Biochemist: Which surface does this minibinder cover on its target, the Cupin 2 conserved barrel domain-containing protein from Marasmiineae?

The target sequence is: MSSSELPPLRRIVTSHDSQGSSNIQTDSQIIFESTPIAPGINIAPIWKVLEGLPTGDNNISDDGAKRQIEGLAPANGANVQITELAPGTITPNHRTSSIDCNFLLAGELVLVMENGSETVLTQVGDSVVMKGGMHLWKNPSPTQWCRWMTVLMSADPVVVDGKALTPMIK

The 77-residue starting binder is: SILEAFEEIALKLAKEKYGDNAEIGKADFDDDDDVVVYVNVDYDDGSGDVYAYYFKDYDPETGEYEVEEIKLNNIFA

Folding the sequences together gives this model.
Amino acid sequence: MSSSELPPLRRIVTSHDSQGSSNIQTDSQIIFESTPIAPGINIAPIWKVLEGLPTGDNNISDDGAKRQIEGLAPANGANVQITELAPGTITPNHRTSSIDCNFLLAGELVLVMENGSETVLTQVGDSVVMKGGMHLWKNPSPTQWCRWMTVLMSADPVVVDGKALTPMIK
Amino acid sequence: SILEAFEEIALKLAKEKYGDNAEIGKADFDDDDDVVVYVNVDYDDGSGDVYAYYFKDYDPETGEYEVEEIKLNNIFA
Repeated sequence: MSSSELPPLRRIVTSHDSQGSSNIQTDSQIIFESTPIAPGINIAPIWKVLEGLPTGDNNISDDGAKRQIEGLAPANGANVQITELAPGTITPNHRTSSIDCNFLLAGELVLVMENGSETVLTQVGDSVVMKGGMHLWKNPSPTQWCRWMTVLMSADPVVVDGKALTPMIK
Repeated sequence: SILEAFEEIALKLAKEKYGDNAEIGKADFDDDDDVVVYVNVDYDDGSGDVYAYYFKDYDPETGEYEVEEIKLNNIFA
């Protein structure tokens, strides 16, 4: 398993006791997962909402990070995850039916759009709002890992000349 | 080519299961020279799915391989 040299991250999930007083349910180190079909790409789930907004999640005890999304984006909800790229890694070119808020957390990250533009994110908090566009990410560093957070919210697909731009990898 | 041959196999498998809306997205080698083929499946309501066909342990002398279909539910973001 490829493990980044970046500092570990912490995930805290809150709850309430039987008296209605707030407390901490879970306080854990974030575990990144990888797959052989996407080498150099590690993903850590933070929370998934699958049944729409407003969510009932304040009143359940199961861990939303452990839920499984059917497809690339939730049909009605949101997916919050953190992604890491190993040095030099380039993601597949992809599109989802979602609006995604991306925030740089560590290292440098390049956004590549269909028109060939490349935009380099270099400061913690640099952000991209992806409005259902075909894109890829790359880590421009030959030596350092990068890391960013995504809040991916389900959305109607982009429509061009009456046709939806469907989810795809290209 | 090897990539083109696996594209044809993946597309046939996908069309048999998901219908004629299946189209090849991309084929590439992984780090171990196994082949991954992404197939896009579009639906009439404007939604779609992506499947990865992971071809493992290809033996060019016998033509044997293993294939795994993975419905892509990870996102590259």

Structural biologist: It covers the target's loop around I37 and P39, the stretch from I69 to L72, a patch around H94, H135 and W137, and the tail from T166 to K170. Every complex here is a computed model, so each outcome is a prediction rather than a measurement.

Biochemist: With the starting binder as the current lead, what does Y43F do?

Structural biologist: The predicted effect is neutral. Neither ring makes steady contact with the target from this spot on the binder's second strand, and Y43 stays.

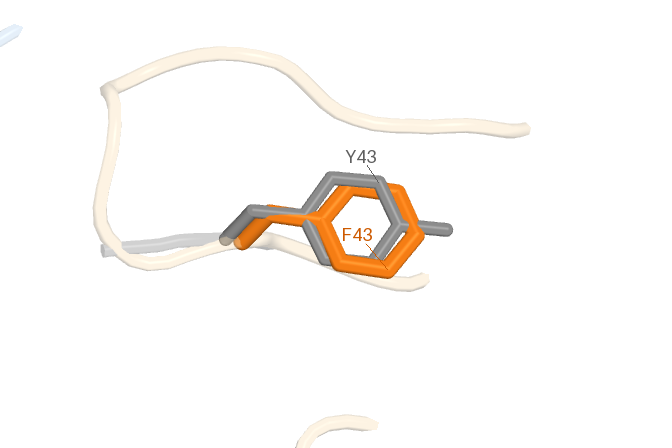
Y43F, with the old side chain gray and the new one orange; target residues, blue in close-ups, are too distant to appear here. Only one of the repeated predictions is pictured each time, with dashes for its possible hydrogen bonds; the text goes by what most predictions agree on, which may be fewer bonds.

Biochemist: What about N40L+Y54L?

Structural biologist: The predicted effect is strongly negative. Binder N40 touches target M168 and hydrogen-bonds to the I169 backbone, while binder Y54 rests against target P36 and I37. Leucine offers neither that bond nor a broad ring, but the variant cannot be placed reliably, so the cause is uncertain.

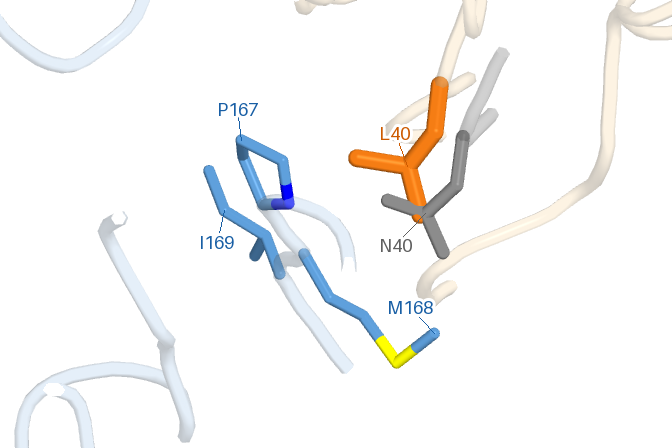
N40L beside target P167, M168 and I169.

Biochemist: How does Y38F+F76I fare?

Structural biologist: Its predicted effect is negative. Without its hydroxyl, binder residue 38 loses a hydrogen bond to the target's I37 backbone. In the binder's tail, F76 contacts target A38, I41, P92, H94 and I169, whereas isoleucine reaches only I37 and H94. Either loss could matter.

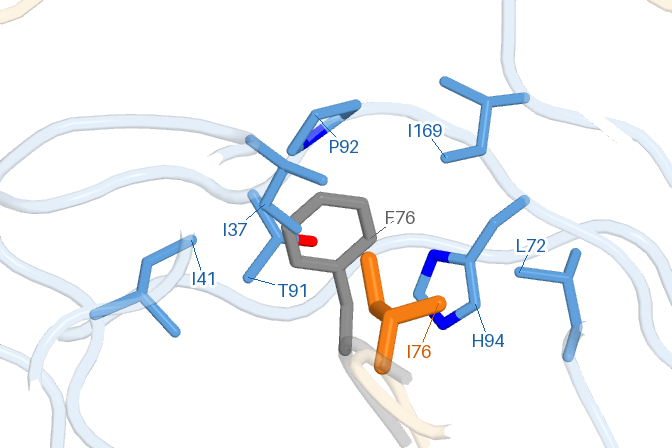
F76I among target I37, I41, P92, H94 and I169.

Biochemist: And G25Y?

Structural biologist: It has a large negative predicted effect. G25, on the binder's first strand, only grazes target I169 and K170. Tyrosine may not fit there, or may disturb the fold, but no dependable complex emerges to settle it.

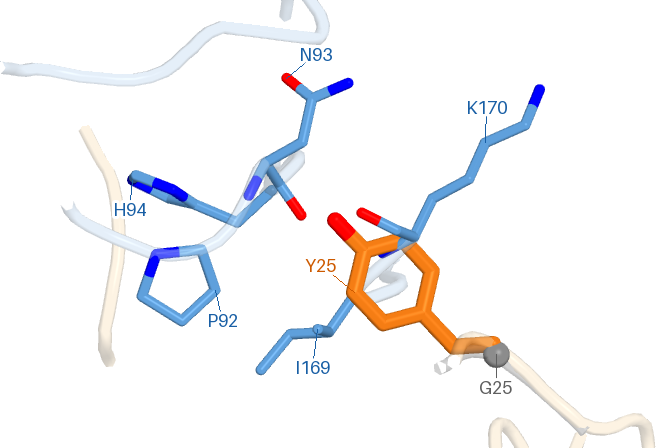
G25Y laid onto the earlier design's pose, near target P92, H94, I169 and K170.

Biochemist: What happens with A77L?

Structural biologist: The predicted effect is strongly negative. The binder's terminal alanine touches target T150, and its backbone hydrogen-bonds to H94, H135 and W137. Leucine leans against target I41, T91 and H94, giving up T150 and the H94 bond. Its branched, nonpolar bulk probably displaces the terminus.

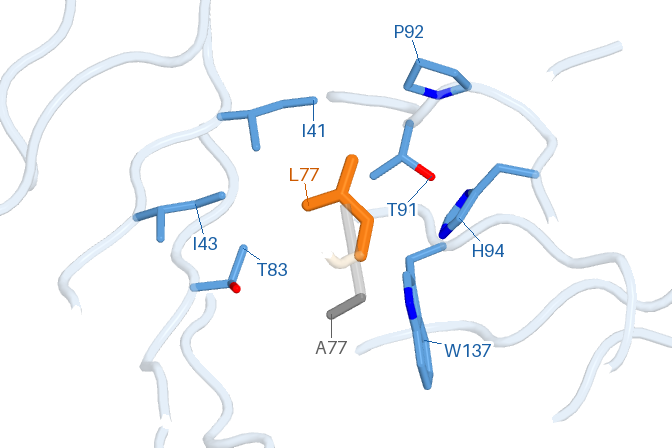
A77L with target I41, T91, H94 and W137.

Biochemist: What does G48D+I75V do?

Structural biologist: Here the predicted effect is negative. D48, on the binder's third strand, meets target P167, which glycine only brushes, but binder D42 loses its hydrogen bond to target T166. Binder V75, like the isoleucine, makes only glancing contact. The two contributions cannot be separated.

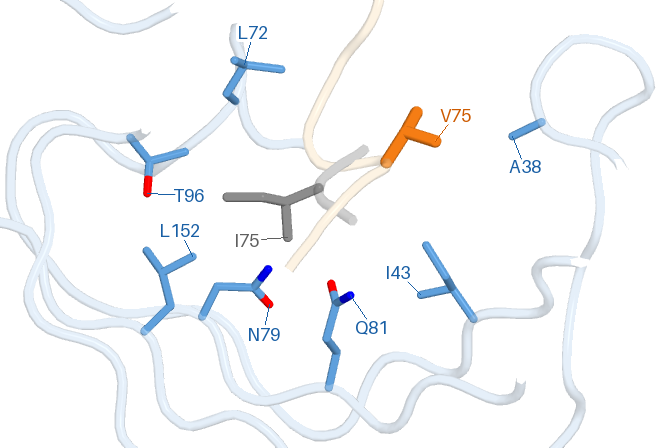
I75V near target A38, I43 and Q81.

Biochemist: And Y38H+V50Y?

Structural biologist: That pair's predicted effect is strongly negative. Binder Y38 engages target I37 and I169, and binder V50 sits against target L72, M168 and I169. A more polar ring or added bulk might suit this greasy surface poorly, though there is no trustworthy placement to inspect.

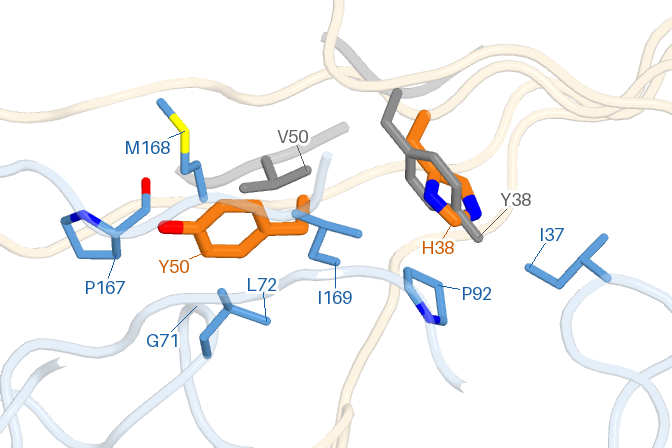
Y38H+V50Y beside target I37, L72, M168 and I169.

Biochemist: What happens with I75F+A77N?

Structural biologist: The predicted effect is neutral. Binder I75 only skims target I43, whereas phenylalanine rests against T35, I37 and A38. Binder N77 keeps the alanine's contact with target T150 and its hydrogen bonds to H94, H135 and W137, plausibly because those bonds come from the backbone. The contacts do not explain why the extra packing brings no net gain, and the starting binder remains the current lead.

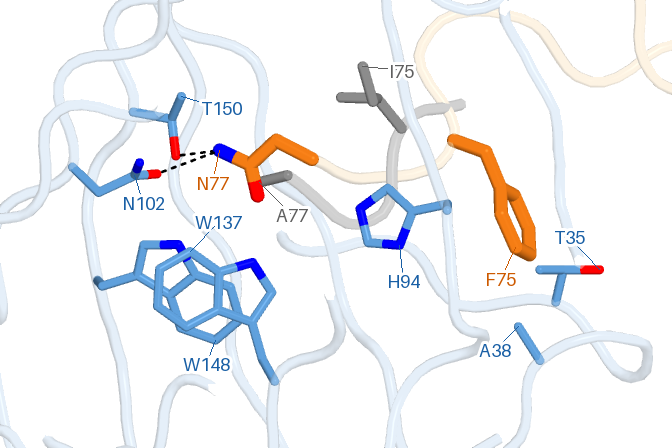
I75F+A77N with target T35, A38, H94, W137 and T150.

Biochemist: How about G48A?

Structural biologist: The predicted effect is positive. The added methyl turns a glancing contact with target P167 into real packing, plausibly because a small nonpolar group suits the proline ring. This variant becomes the current lead.

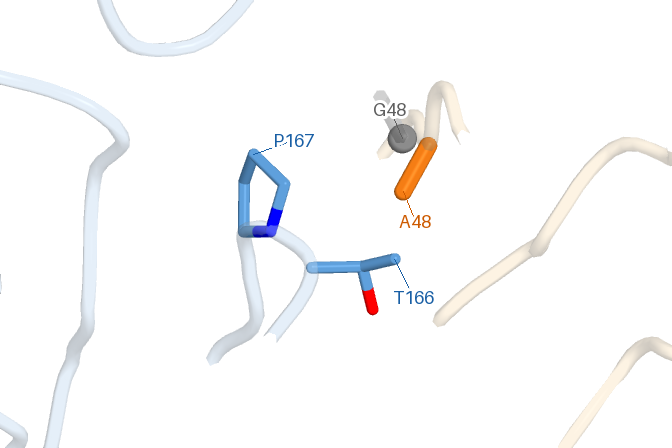
G48A next to target T166 and P167.

Biochemist: What comes of D30I+I75L?

Structural biologist: A positive predicted effect. D30, on the binder's first strand, hardly reaches target P36 and P39, while isoleucine settles against I37 and P39, a likely better match for that nonpolar loop. In the current lead's model, binder I75 lies against target T35, I37, A38 and I43, and leucine keeps only T35 and I43. Binder Y38 also loses its hydrogen bond. Neither mutation earns sole credit, and both join the current lead.

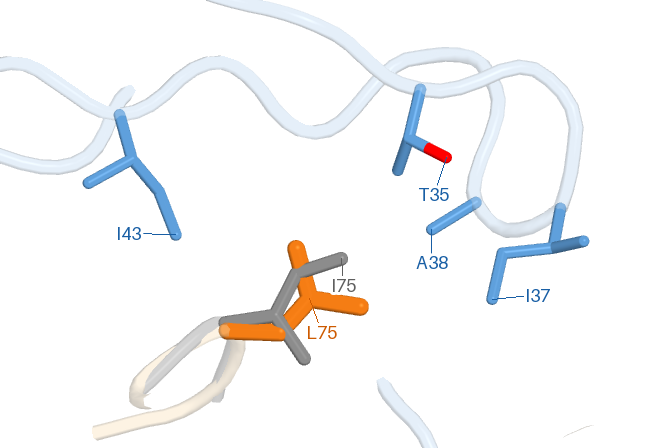
I75L with target T35, I37, A38 and I43.

Biochemist: And A48H+L72Y?

Structural biologist: The predicted effect is negative, and large. Binder H48 keeps target P167, adds G71 and L72, and bonds to the L72 backbone. Binder Y72 presses on target L72 and I169, which leucine only skims. However, hydrogen bonds from binder D42 and N73 to target T166 and G71 disappear, suggesting that the added bulk shifts neighboring residues.

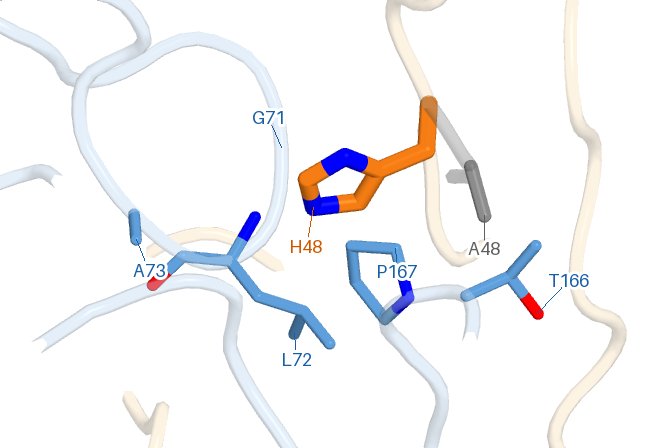
A48H near target G71, L72, T166 and P167.

Biochemist: How does V50A+K71S fare?

Structural biologist: Its predicted effect is positive. Binder A50 keeps target L72 and I169 while releasing M168. At binder position 71, a salt bridge to target E70 gives way to hydrogen bonds with the I69 and E70 backbone. Binder D49 also gains a bond to the target's L72 backbone, so smaller side chains may allow a closer fit. Both mutations enter the current lead.

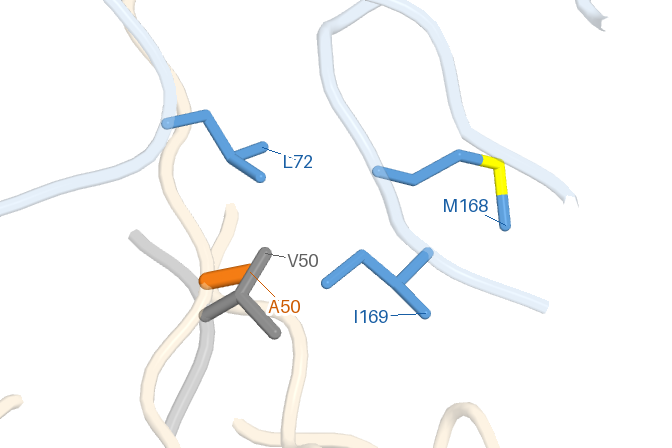
V50A beside target L72, M168 and I169.

Biochemist: What about N73S?

Structural biologist: The predicted effect is negative. N73, in the binder's tail, hydrogen-bonds to target Q68 and the backbone of I69 and G71. Serine holds only I69, probably being too short to sustain that network.

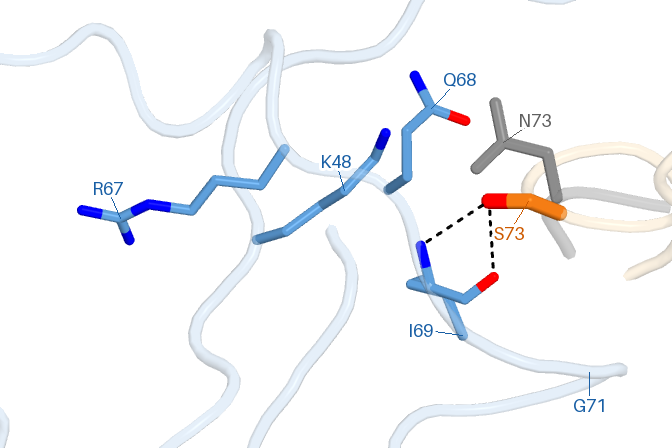
N73S with target Q68, I69 and G71.

Biochemist: And N73S+F76M?

Structural biologist: This too has a negative predicted effect. Binder S73 bonds to target Q68 and I69, but the backbone-to-backbone pairing is gone. Binder M76 trades target I41 for L72. The outcome resembles N73S alone, so methionine's own part is unclear.

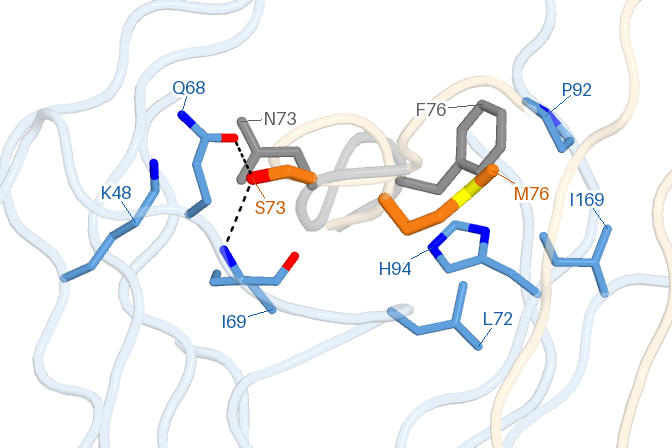
N73S+F76M among target Q68, I69, L72, P92 and H94.

Biochemist: What does Y51F+F76M do?

Structural biologist: The predicted effect is strongly negative. Binder M76 retains target P92, H94 and I169 but loses I41. Neither ring at position 51, on the binder's third strand, steadily touches the target, yet neighboring D49 lets go of target G71 and L72.

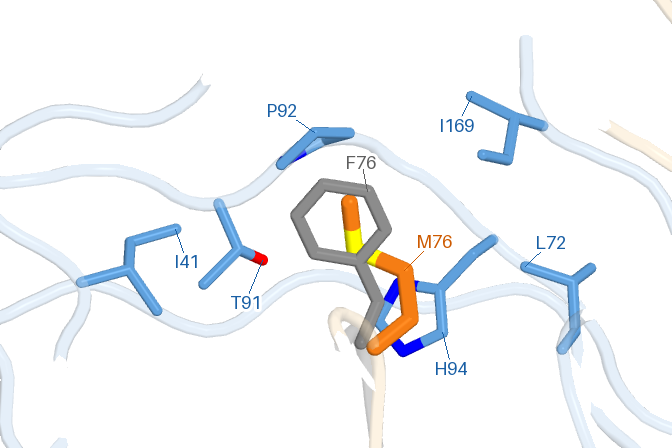
F76M near target I41, P92, H94 and I169.

Biochemist: How about Y51F+N73S?

Structural biologist: Again the predicted effect is strongly negative. Binder S73 holds only target I69, and binder D49 loses the same contacts, with F51 still off the interface. Since N73S alone costs less, the Y51 hydroxyl seems to matter indirectly, perhaps by positioning its strand.

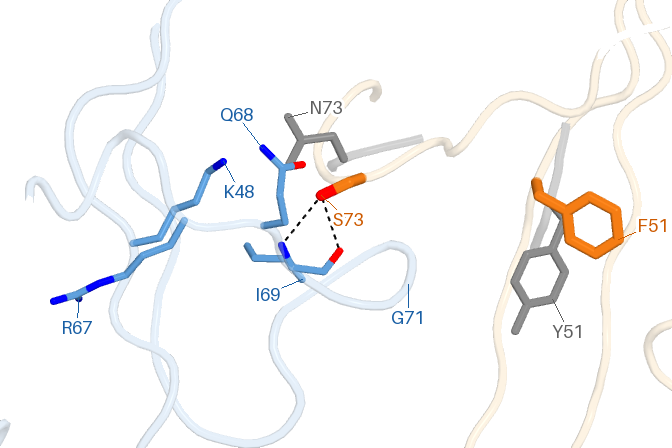
Y51F+N73S with target Q68, I69 and G71.

Biochemist: And A77Q?

Structural biologist: The predicted effect is neutral. The binder's terminus keeps target T150 and its backbone bonds to H94 and H135, losing the W137 bond while gaining contact with Q81. These changes may offset each other, and A77 stays.

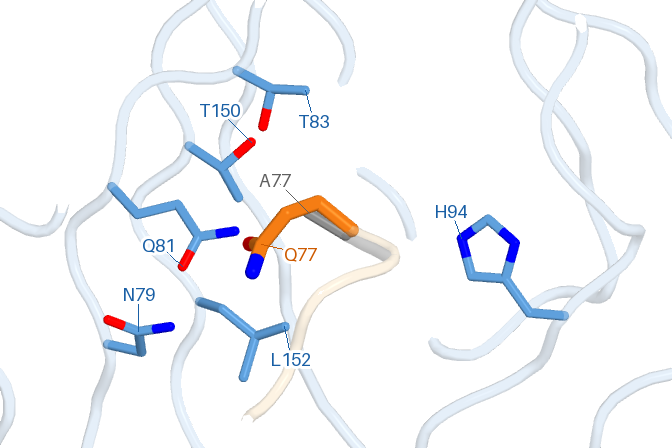
A77Q beside target Q81, H94 and T150.

Biochemist: Which design comes out best overall?

Structural biologist: The one carrying D30I+G48A+V50A+K71S+I75L. Relative to the start, the predicted effect is strongly positive, and its interface is modelled with confidence.

Its sequence is: SILEAFEEIALKLAKEKYGDNAEIGKADFIDDDDVVVYVNVDYDDGSADAYAYYFKDYDPETGEYEVEEISLNNLFA

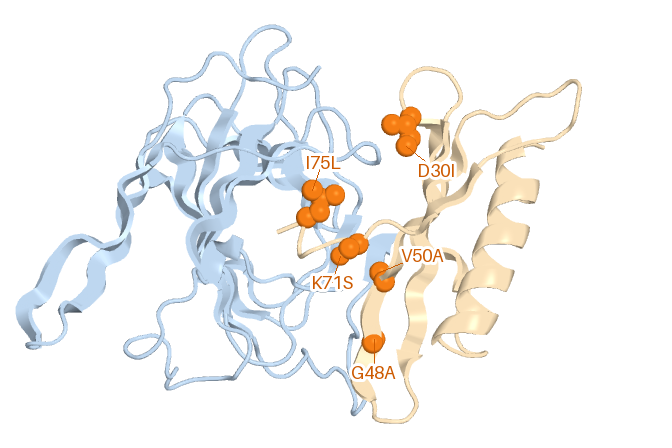
The whole final complex, with the target pale blue, the binder pale orange and the mutated side chains as orange spheres.

Biochemist: So what does this target want from a binder?

Structural biologist: The predictions favor nonpolar cover for target I37 and P39, supplied by binder I30, V36, Y54 and I70, with L75 nearby and aromatic Y38 and F76 against target P92 and I169. They favor small residues at binder positions 48, 50 and 71, and hydrogen bonds from binder D49, S71, N73 and N74 to the target's loop from Q68 to L72. Binder N40 and D42 hold the target's tail, and Y51 appears to give indirect support. At binder position 77, the tolerated residues keep both the target H94 bond and T150 contact. The predictions argue against leucine there, tyrosine at 25 and serine at 73, and, on the weaker evidence of paired mutations, against bulky rings at 48, 50 and 72.